# Side-chain chemistry of a minibinder against a Leeuwenhoekiella sigma factor

This helical site poses a mixed chemical problem: aromatic and aliphatic side chains that favor burial lie beside carboxylates that need water or polar partners. It belongs to an ECF-subfamily RNA polymerase sigma-70 factor from Leeuwenhoekiella. All structures and effects described here are model predictions, not measurements, and real binding may differ.

Target: MELNQEIIDRKITEAKTGSQSAYNYLLNAHWNMVYRFQMERTKDDFKAEEITIQTFSKAFNQLHIYDNKYRFSTWLLTISKNLHIDLIRKENSQQRLLSKEDKLNKVIDENPTPEDALITEQNLSELLAHIKKLKPRYQEMINLRYFQEMSYKEMAQTLDEPMSNVKVKLLRARRLLSDLIEKDQ

Starting binder: DEFRERLRAMIRAVERWRRRFGGGDPRINRLARRLRRLARSGEPTPQAFIMLIILARALKFRVERLARRR

Predicted structure:
């Protein structure tokens, strides 16, 4: 990797002009490094993947800022480290704000998951059949989240539960539903 | 309309991988949904093209890890 600095610099120049093959080269060369860095920091496959995606998105949109006095890999890891710190700050604020419900707008915006699209866009009749196999509480949570499109804050108010409990129970409901879908395959 | 063709090809690849691995992996499903959202925007901006390239790499990485587990 370090032995190819001239190639990396060339690919960065080509990527600035919109070259897809140059972006692919840079991604293939650095993906595992950033992902492993984030796996060690987060201990969470989902978070590590998301931060890795965001790292490359930010880096590629800001290629004009990159100064080749430093290795591209160092610049990527710096971006990635800062994104992870931002995630920690967001999570801490979210925990603190759950005790002050009215100030949650900036921290409650949830990024939709792959399950969000699947549930709302296709396989509706099959999906409903799987949902009916869940315990009634989980059915209600799936309905509020995916069919009524409530935020976690709105669900917490509707269910009269702390937002942290809603997040945990919804994660479990999604897992159980995914298991049922996979079992019928 | 090269962008839309590449986006549709990627969506087809995701669907093939979902069927091959049982269709229930939440990480592949998450990537599929982000690709469909990108398709619905319909705007071939440089940012959309960059995101498509990144999501394609994320998909390849995830599929390779699933294949190694079993």
């Amino acid at each position: 990797m370090e032995l190819n600095q001239e190639i990396i610099d060339r690919k960065i120049t080509e990527a600035k002009t919109g070259s897809q093959s140059a972006y692919n080269y840079l991604l293939n060369a650095h993906w595992n490094m950033v992902y492993r860095f984030q796996m060690e920091r987060t201990k969470d496959d989902f978070k590590a993947e998301e931060i890795t995606i965001q790292t490359f998105s930010k880096a590629f949109n800001q290629l004009h800022i990159y100064d080749n006095k430093y290795r591209f890999s160092t610049w990527l890891l710096t971006i990635s480290k800062n994104l992870h710190i931002d995630l920690i700050r967001k999570e801490n604020s979210q925990q603190r704000l759950l005790s002050k419900e009215d100030k949650l707008n900036k921290v409650i915006d949830e990024n939709p998951t792959p399950e969000d699209a699947l549930i709302t866009e296709q396989n509706l009749s099959e999906l409903l059949a799987h949902i009916k196999k869940l315990k009634p509480r989980y059915q209600e949570m799936i309905n509020l989240r995916y069919f009524q499109e409530m935020s976690y804050k709105e669900m917490a108010q509707t269910l009269d539960e702390p937002m942290s409990n809603v997040k945990v129970k919804l994660l479990r409901a999604r897992r159980l539903l995914s298991d049922l879908i996979e079992k019928d395959q | 309309d090269e962008f839309r063709e590449r986006l549709r090809a990627m969506i087809r690849a995701v669907e093939r991988w979902r069927r091959r691995f049982g269709g229930g992996d939440p990480r592949i499903n998450r990537l599929a949904r982000r690709l469909r959202r990108l398709a619905r925007s319909g705007e071939p901006t440089p940012q959309a093209f960059i995101m498509l390239i990144i999501l394609a790499r994320a998909l390849k990485f995830r599929v390779e890890r699933l294949a190694r587990r079993r």

The 70-residue binder engaged mainly through helix 3, supported by helix 2. Each candidate was made from, and compared with, the running best. Mutations always refer to the binder, and target residues are marked as such.

## Candidate 1: I50Q, R57Y, A58N

With I50Q, R57Y and A58N, the modelled interface deteriorated sharply. On helix 3, Ile50 had rested against target Tyr23 and Phe60, Arg57 against target Leu27 and Trp31, and Ala58 against target Trp31 and Ile53. No reliable pose emerged, perhaps partly because asparagine crowded alanine's nonpolar niche.

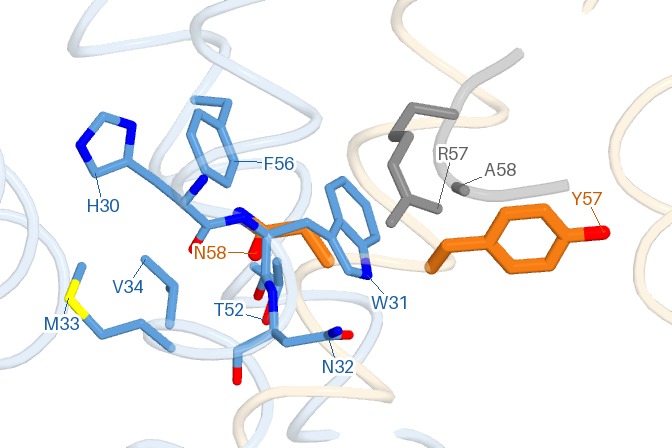
R57Y and A58N overlaid on the earlier pose near target Trp31 and Asn32, with old side chains gray, new ones orange and target residues blue. The close-ups each come from a single predicted structure, whose polar contacts are dashed; the text counts only contacts that most of the models share.

## Candidate 2: M51E, I53N, F61H

M51E, I53N and F61H, all on helix 3, were predicted to be beneficial and gave a new running best. His61 kept phenylalanine's packing on target Trp31 and Tyr35 and added a hydrogen bond to that tryptophan, as a polar ring can. Glu51 lacked steady contact, while Asn53 gave up isoleucine's packing on target Gln20 and Tyr23.

The pose shifted, bringing Arg65 onto target Tyr35, Arg69 to target Asp45 and the Pro46 backbone to target Gln20. No mutation could be credited alone.

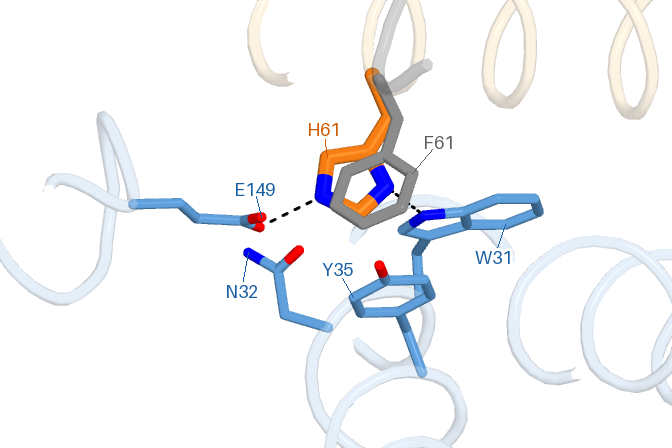
F61H near target Trp31, Asn32 and Tyr35, with the old binder overlaid on the new pose.

## Candidate 3: R30S, I54A, A58F

Predicted affinity decreased steeply with R30S, I54A and A58F, and docking became uncertain. Arg30 on helix 2 had lain against target Phe46, and Ile54 on helix 3 among target Leu27, Ile53, Phe56 and Ser57. Shrinking residue 54 probably left a cavity, while enlarging residue 58 risked a clash.

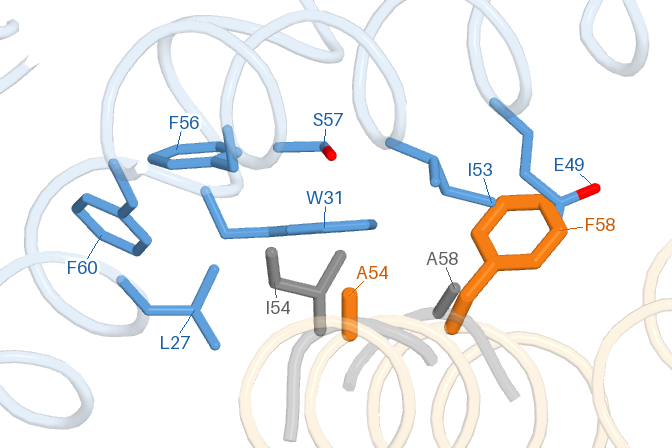
I54A and A58F overlaid on the earlier pose near target Leu27, Trp31 and Ile53.

## Candidate 4: N53Y, R65N, R68L

N53Y, R65N and R68L were predicted to be strongly deleterious, leaving no dependable pose. Asn53 had only grazed the target, and Arg68 had touched target Met150. Arg65, late in helix 3, had bonded to target Tyr35 and Glu49, a role for which asparagine lacks the reach and charge.

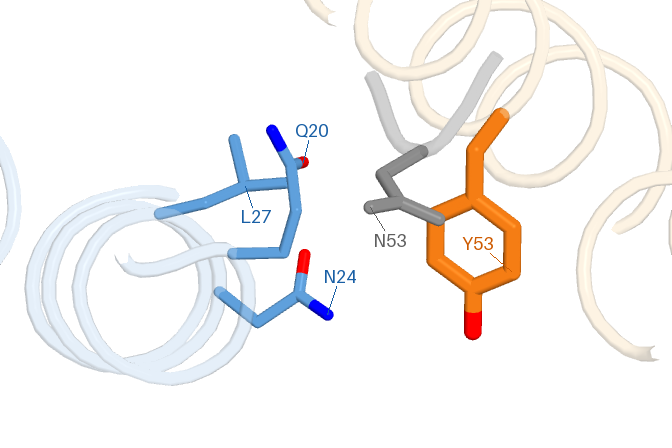
N53Y overlaid on the earlier pose near target Gln20, Asn24 and Leu27.

## Candidate 5: R30E, A58P, R69A

The combination R30E, A58P and R69A greatly lowered predicted affinity. The model could not place the binder confidently. Proline may have distorted helix 3, while glutamate faced an acidic region and Ala69 could not replace arginine's salt bridge to target Asp45.

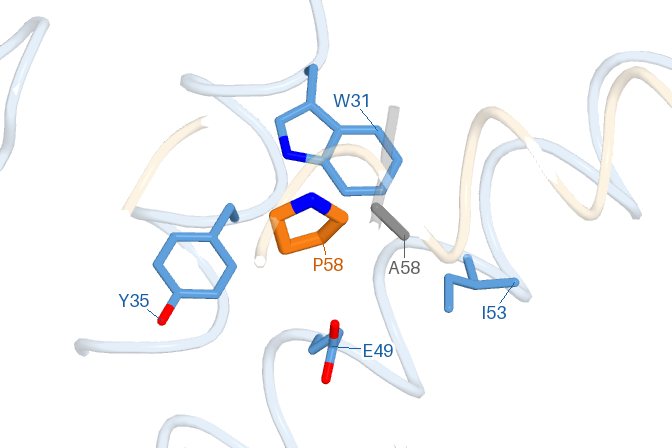
A58P overlaid on the earlier pose near target Trp31 and Ile53.

## Candidate 6: E51T, A58L, E64T

E51T, A58L and E64T made the modelled interface deteriorate severely, with no settled pose. Neither glutamate had held a steady contact, so suspicion fell on Leu58. Although hydrophobic, it was probably too large for the space between target Trp31 and Ile53.

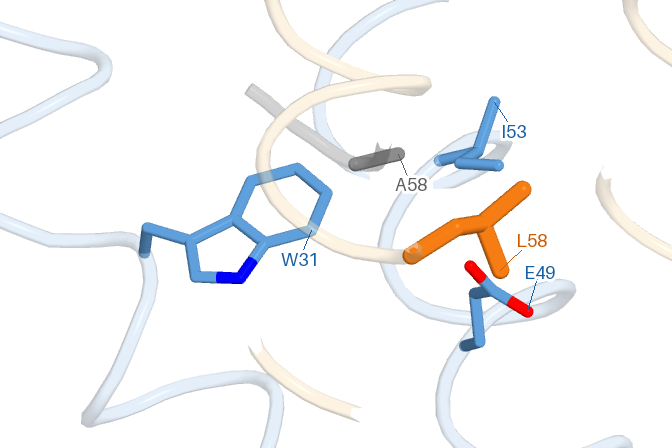
A58L overlaid on the earlier pose near target Trp31, Glu49 and Ile53.

## Candidate 7: L55F, R62Q, R68F

A large decrease in predicted affinity followed L55F, R62Q and R68F on helix 3. Phe55 packed more fully on target Ile53, but neutral Gln62 lost the salt bridges to target Asp45 and Glu49, and Phe68 left target Met150. In the shifted pose, His61 and Arg65 also lost hydrogen bonds. The added packing apparently could not compensate.

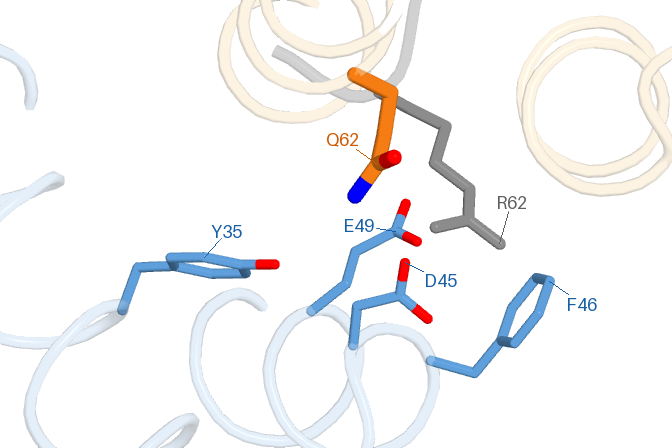
R62Q near target Tyr35, Asp45 and Glu49.

## Candidate 8: N53F, L55E, R68W

Together, N53F, L55E and R68W were predicted to be highly deleterious. No convincing pose remained. Leu55 had brushed target Ile53, and glutamate there may have been repelled by nearby target Glu50. The new rings at lightly engaged positions 53 and 68 could also have contributed.

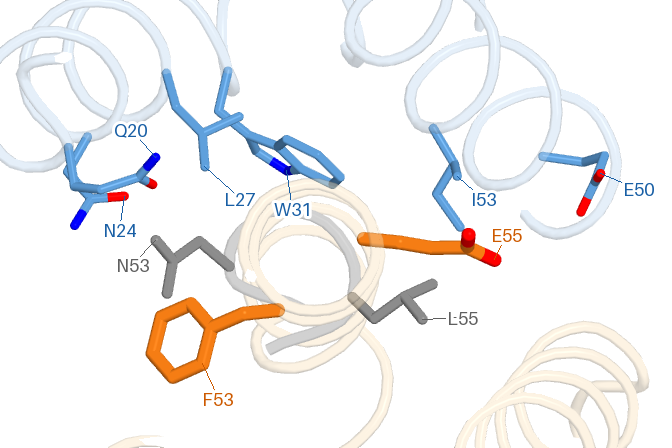
N53F and L55E overlaid on the earlier pose near target Asn24, Glu50 and Ile53.

## Candidate 9: R34S, I54W, H61N

The modelled interface deteriorated drastically under R34S, I54W and H61N, and the pose became unreliable. Serine could not reproduce the salt bridge from Arg34 on helix 2 to target Glu50. Tryptophan likely overfilled the Ile54 site, and Asn61 had no ring to lay against target Trp31 and Tyr35.

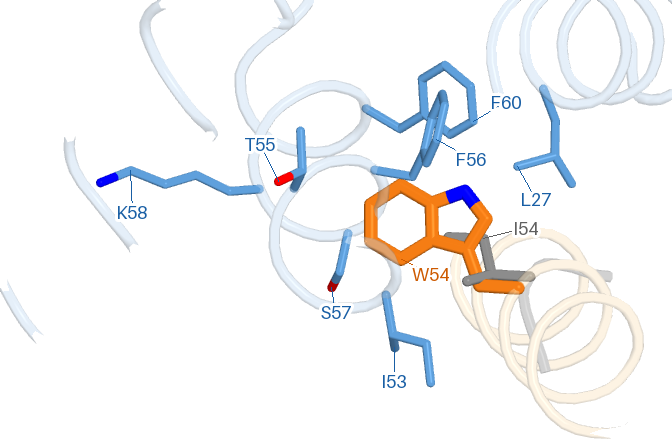
I54W overlaid on the earlier pose near target Leu27, Phe56 and Phe60.

## Candidate 10: I50L, R62P, R65K

I50L, R62P and R65K decreased predicted affinity substantially. The pose moved, and Leu50 kept target Tyr23 but lost target Phe60. Neither Pro62 nor Lys65 held a steady contact. Positive charge at 65 was thus insufficient here, though the nearby proline may have disturbed the helix.

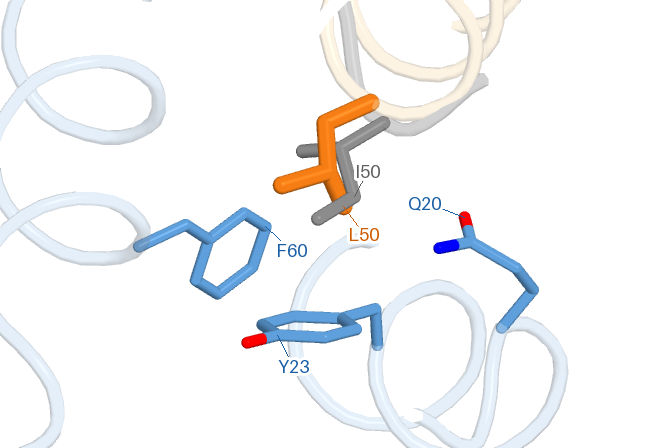
I50L near target Gln20, Tyr23 and Phe60.

## Candidate 11: R30M, E51D, A58T

R30M, E51D and A58T were predicted to be very deleterious, yielding no trustworthy pose. Arg30 had packed on target Phe46, whereas Glu51 had no steady partner. Even threonine may have been too bulky at 58, and its branching is unfavorable in helices.

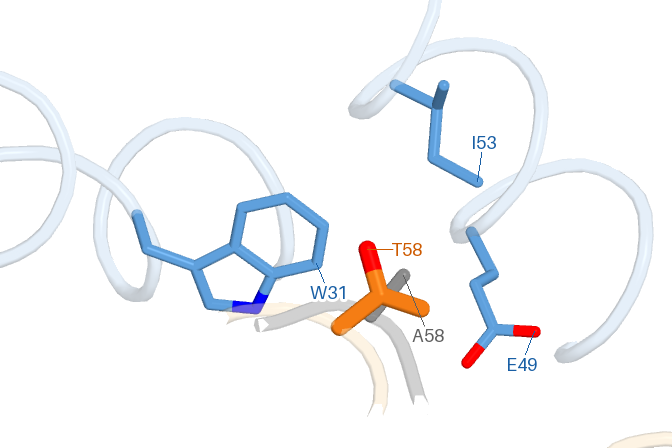
A58T near target Trp31, Glu49 and Ile53.

## Candidate 12: I50V, R57Y, R62S

With I50V, R57Y and R62S, predicted affinity decreased. Val50 preserved the packing on target Tyr23 and Phe60, and Tyr57 kept arginine's packing and its hydrogen bond to target Asn28. Ser62, however, offered only a hydrogen bond to target Glu49 in place of salt bridges. That exchange, with bonds lost at Arg65 and Arg69, plausibly explained the decline.

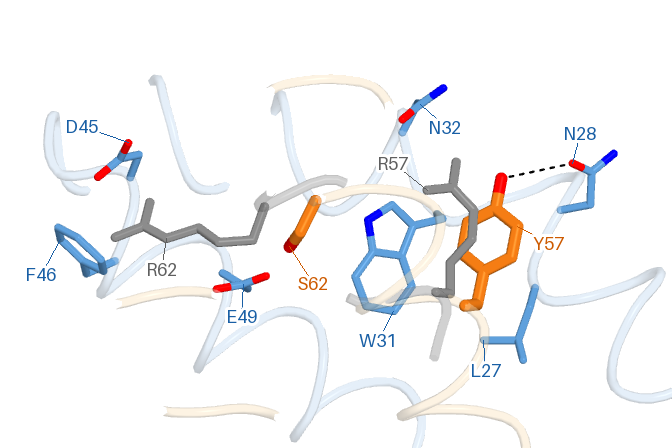
R57Y and R62S near target Asn28, Trp31, Asp45 and Glu49.

## Candidate 13: R30L, F49M, I54P

R30L, F49M and I54P caused a major deterioration of the modelled interface. Arg30 had contacted target Phe46, and Phe49 on helix 3 target Gln20, but placement was now uncertain. Pro54 was the likeliest cause, removing both isoleucine's bulk and a helical backbone hydrogen-bond donor.

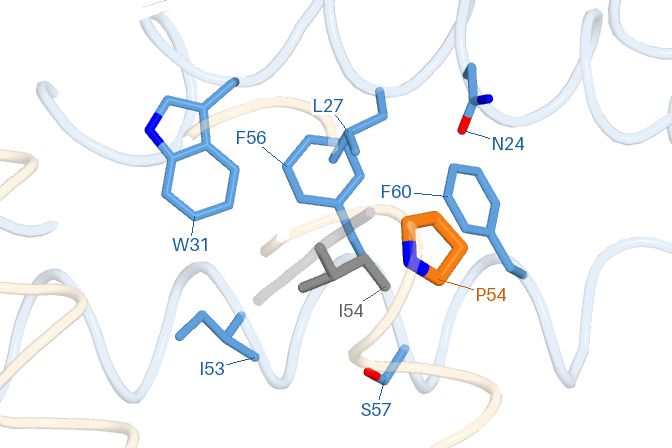
I54P near target Leu27, Ile53 and Phe56.

## Candidate 14: I54R, H61L, R69I

Predicted affinity fell heavily with I54R, H61L and R69I, and no credible pose was found. Arg54 would have buried a charge in a largely nonpolar patch. Leu61 could not hydrogen-bond to target Trp31, nor could Ile69 pair with target Asp45.

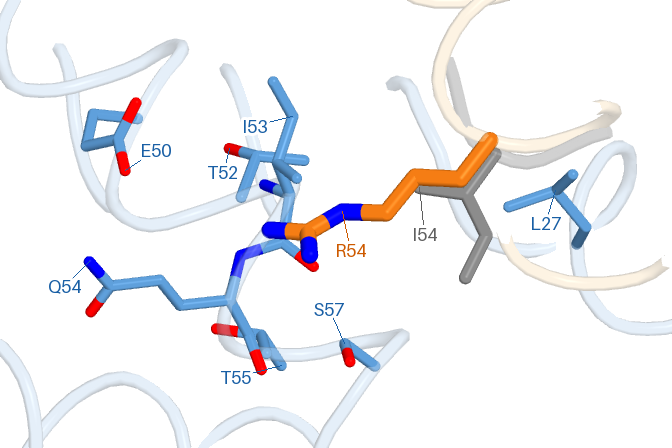
I54R overlaid on the earlier pose near target Leu27, Ile53 and Ser57.

## Candidate 15: F3D, I50R, R57Q

F3D, I50R and R57Q improved the modelled interface, and this candidate became the running best. Residue 3 on helix 1 had no steady contact either way. Arg50 still packed on target Tyr23 and Phe60, as its long side chain allows. Gln57 stayed on target Leu27 and Trp31 but lost the bond to target Asn28.

Elsewhere, Glu51 gained a hydrogen bond to target Ser57 and Ile54 regained target Phe60. These gains may have outweighed contacts lost at Arg30 and Arg69.

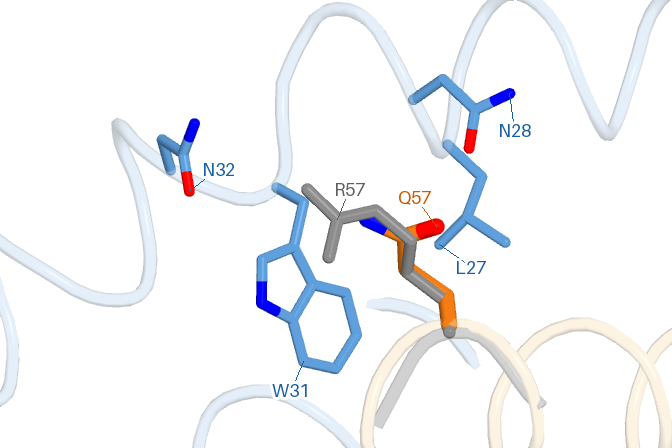
R57Q near target Leu27, Asn28 and Trp31.

## Candidate 16: R27M, R50L, I54Y

R27M, R50L and I54Y were predicted to be severely deleterious, leaving the pose unresolved. Arg27 on helix 2 had packed on target Phe46, and Arg50 on target Tyr23 and Phe60. Tyrosine probably fitted poorly in the adjoining space that Ile54 had filled.

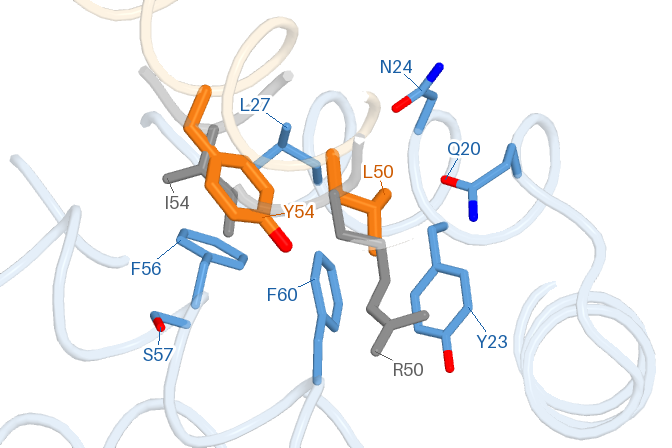
I54Y and R50L overlaid on the earlier pose near target Tyr23, Phe56 and Phe60.

## Candidate 17: G24Q, R36V, F49V

Predicted affinity increased greatly with G24Q, R36V and F49V, making this the running best. Val49 packed on target Gln20, which phenylalanine had by then only skimmed. Residues 24 (helix 1) and 36 (helix 2) had no steady target contact before or after, so the contacts did not explain the size of the gain.

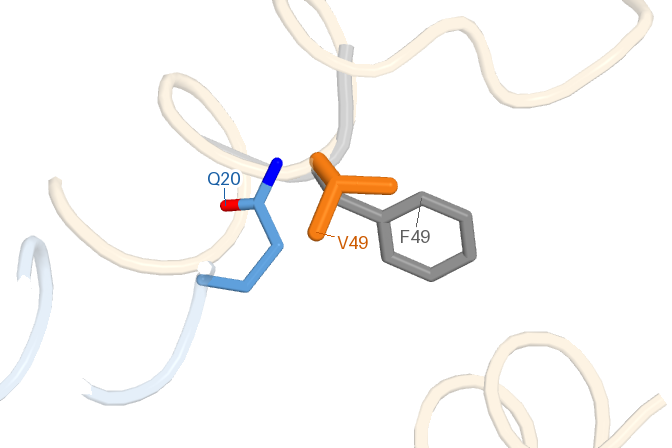
F49V beside target Gln20.

## The resulting design

Candidate 17 was the best overall. It carried the mutations of candidates 2, 15 and 17, and its confidently modelled interface was much improved over the start.

Final binder: DEDRERLRAMIRAVERWRRRFGGQDPRINRLARRLVRLARSGEPTPQAVRELNILAQALKHRVERLARRR

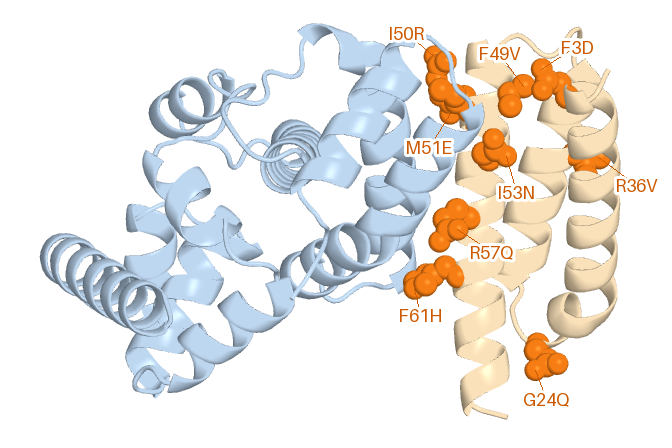
The final complex, with the target pale blue, the binder pale orange and side chains differing from the start as orange spheres.

## What the predictions favor

Because mutations came in groups, these preferences are inferences. At the center of helix 3, the predictions favored a medium aliphatic side chain, Ile54, against target Leu27, Ile53, Phe56 and Phe60, and tiny Ala58 against target Trp31 and Ile53. Every candidate that replaced either lost its reliable pose.

Around this core, they favored polar side chains that also pack: Arg50 on target Tyr23 and Phe60, Gln57 on target Leu27 and Trp31, and His61 on target Trp31 and Tyr35. Compact Val49 and Asn53 suited the edge at target Gln20 and Asn24, and Glu51 supplied a hydrogen bond to target Ser57.

The acidic flank favored arginines, with Arg62 and Arg65 covering target Asp45, and Arg27, Arg34 and Arg62 covering target Glu49 and Glu50 between them. The predictions argued against removing those arginines, putting proline within helix 3, adding aromatic bulk at 53 or 54, or enlarging residue 58.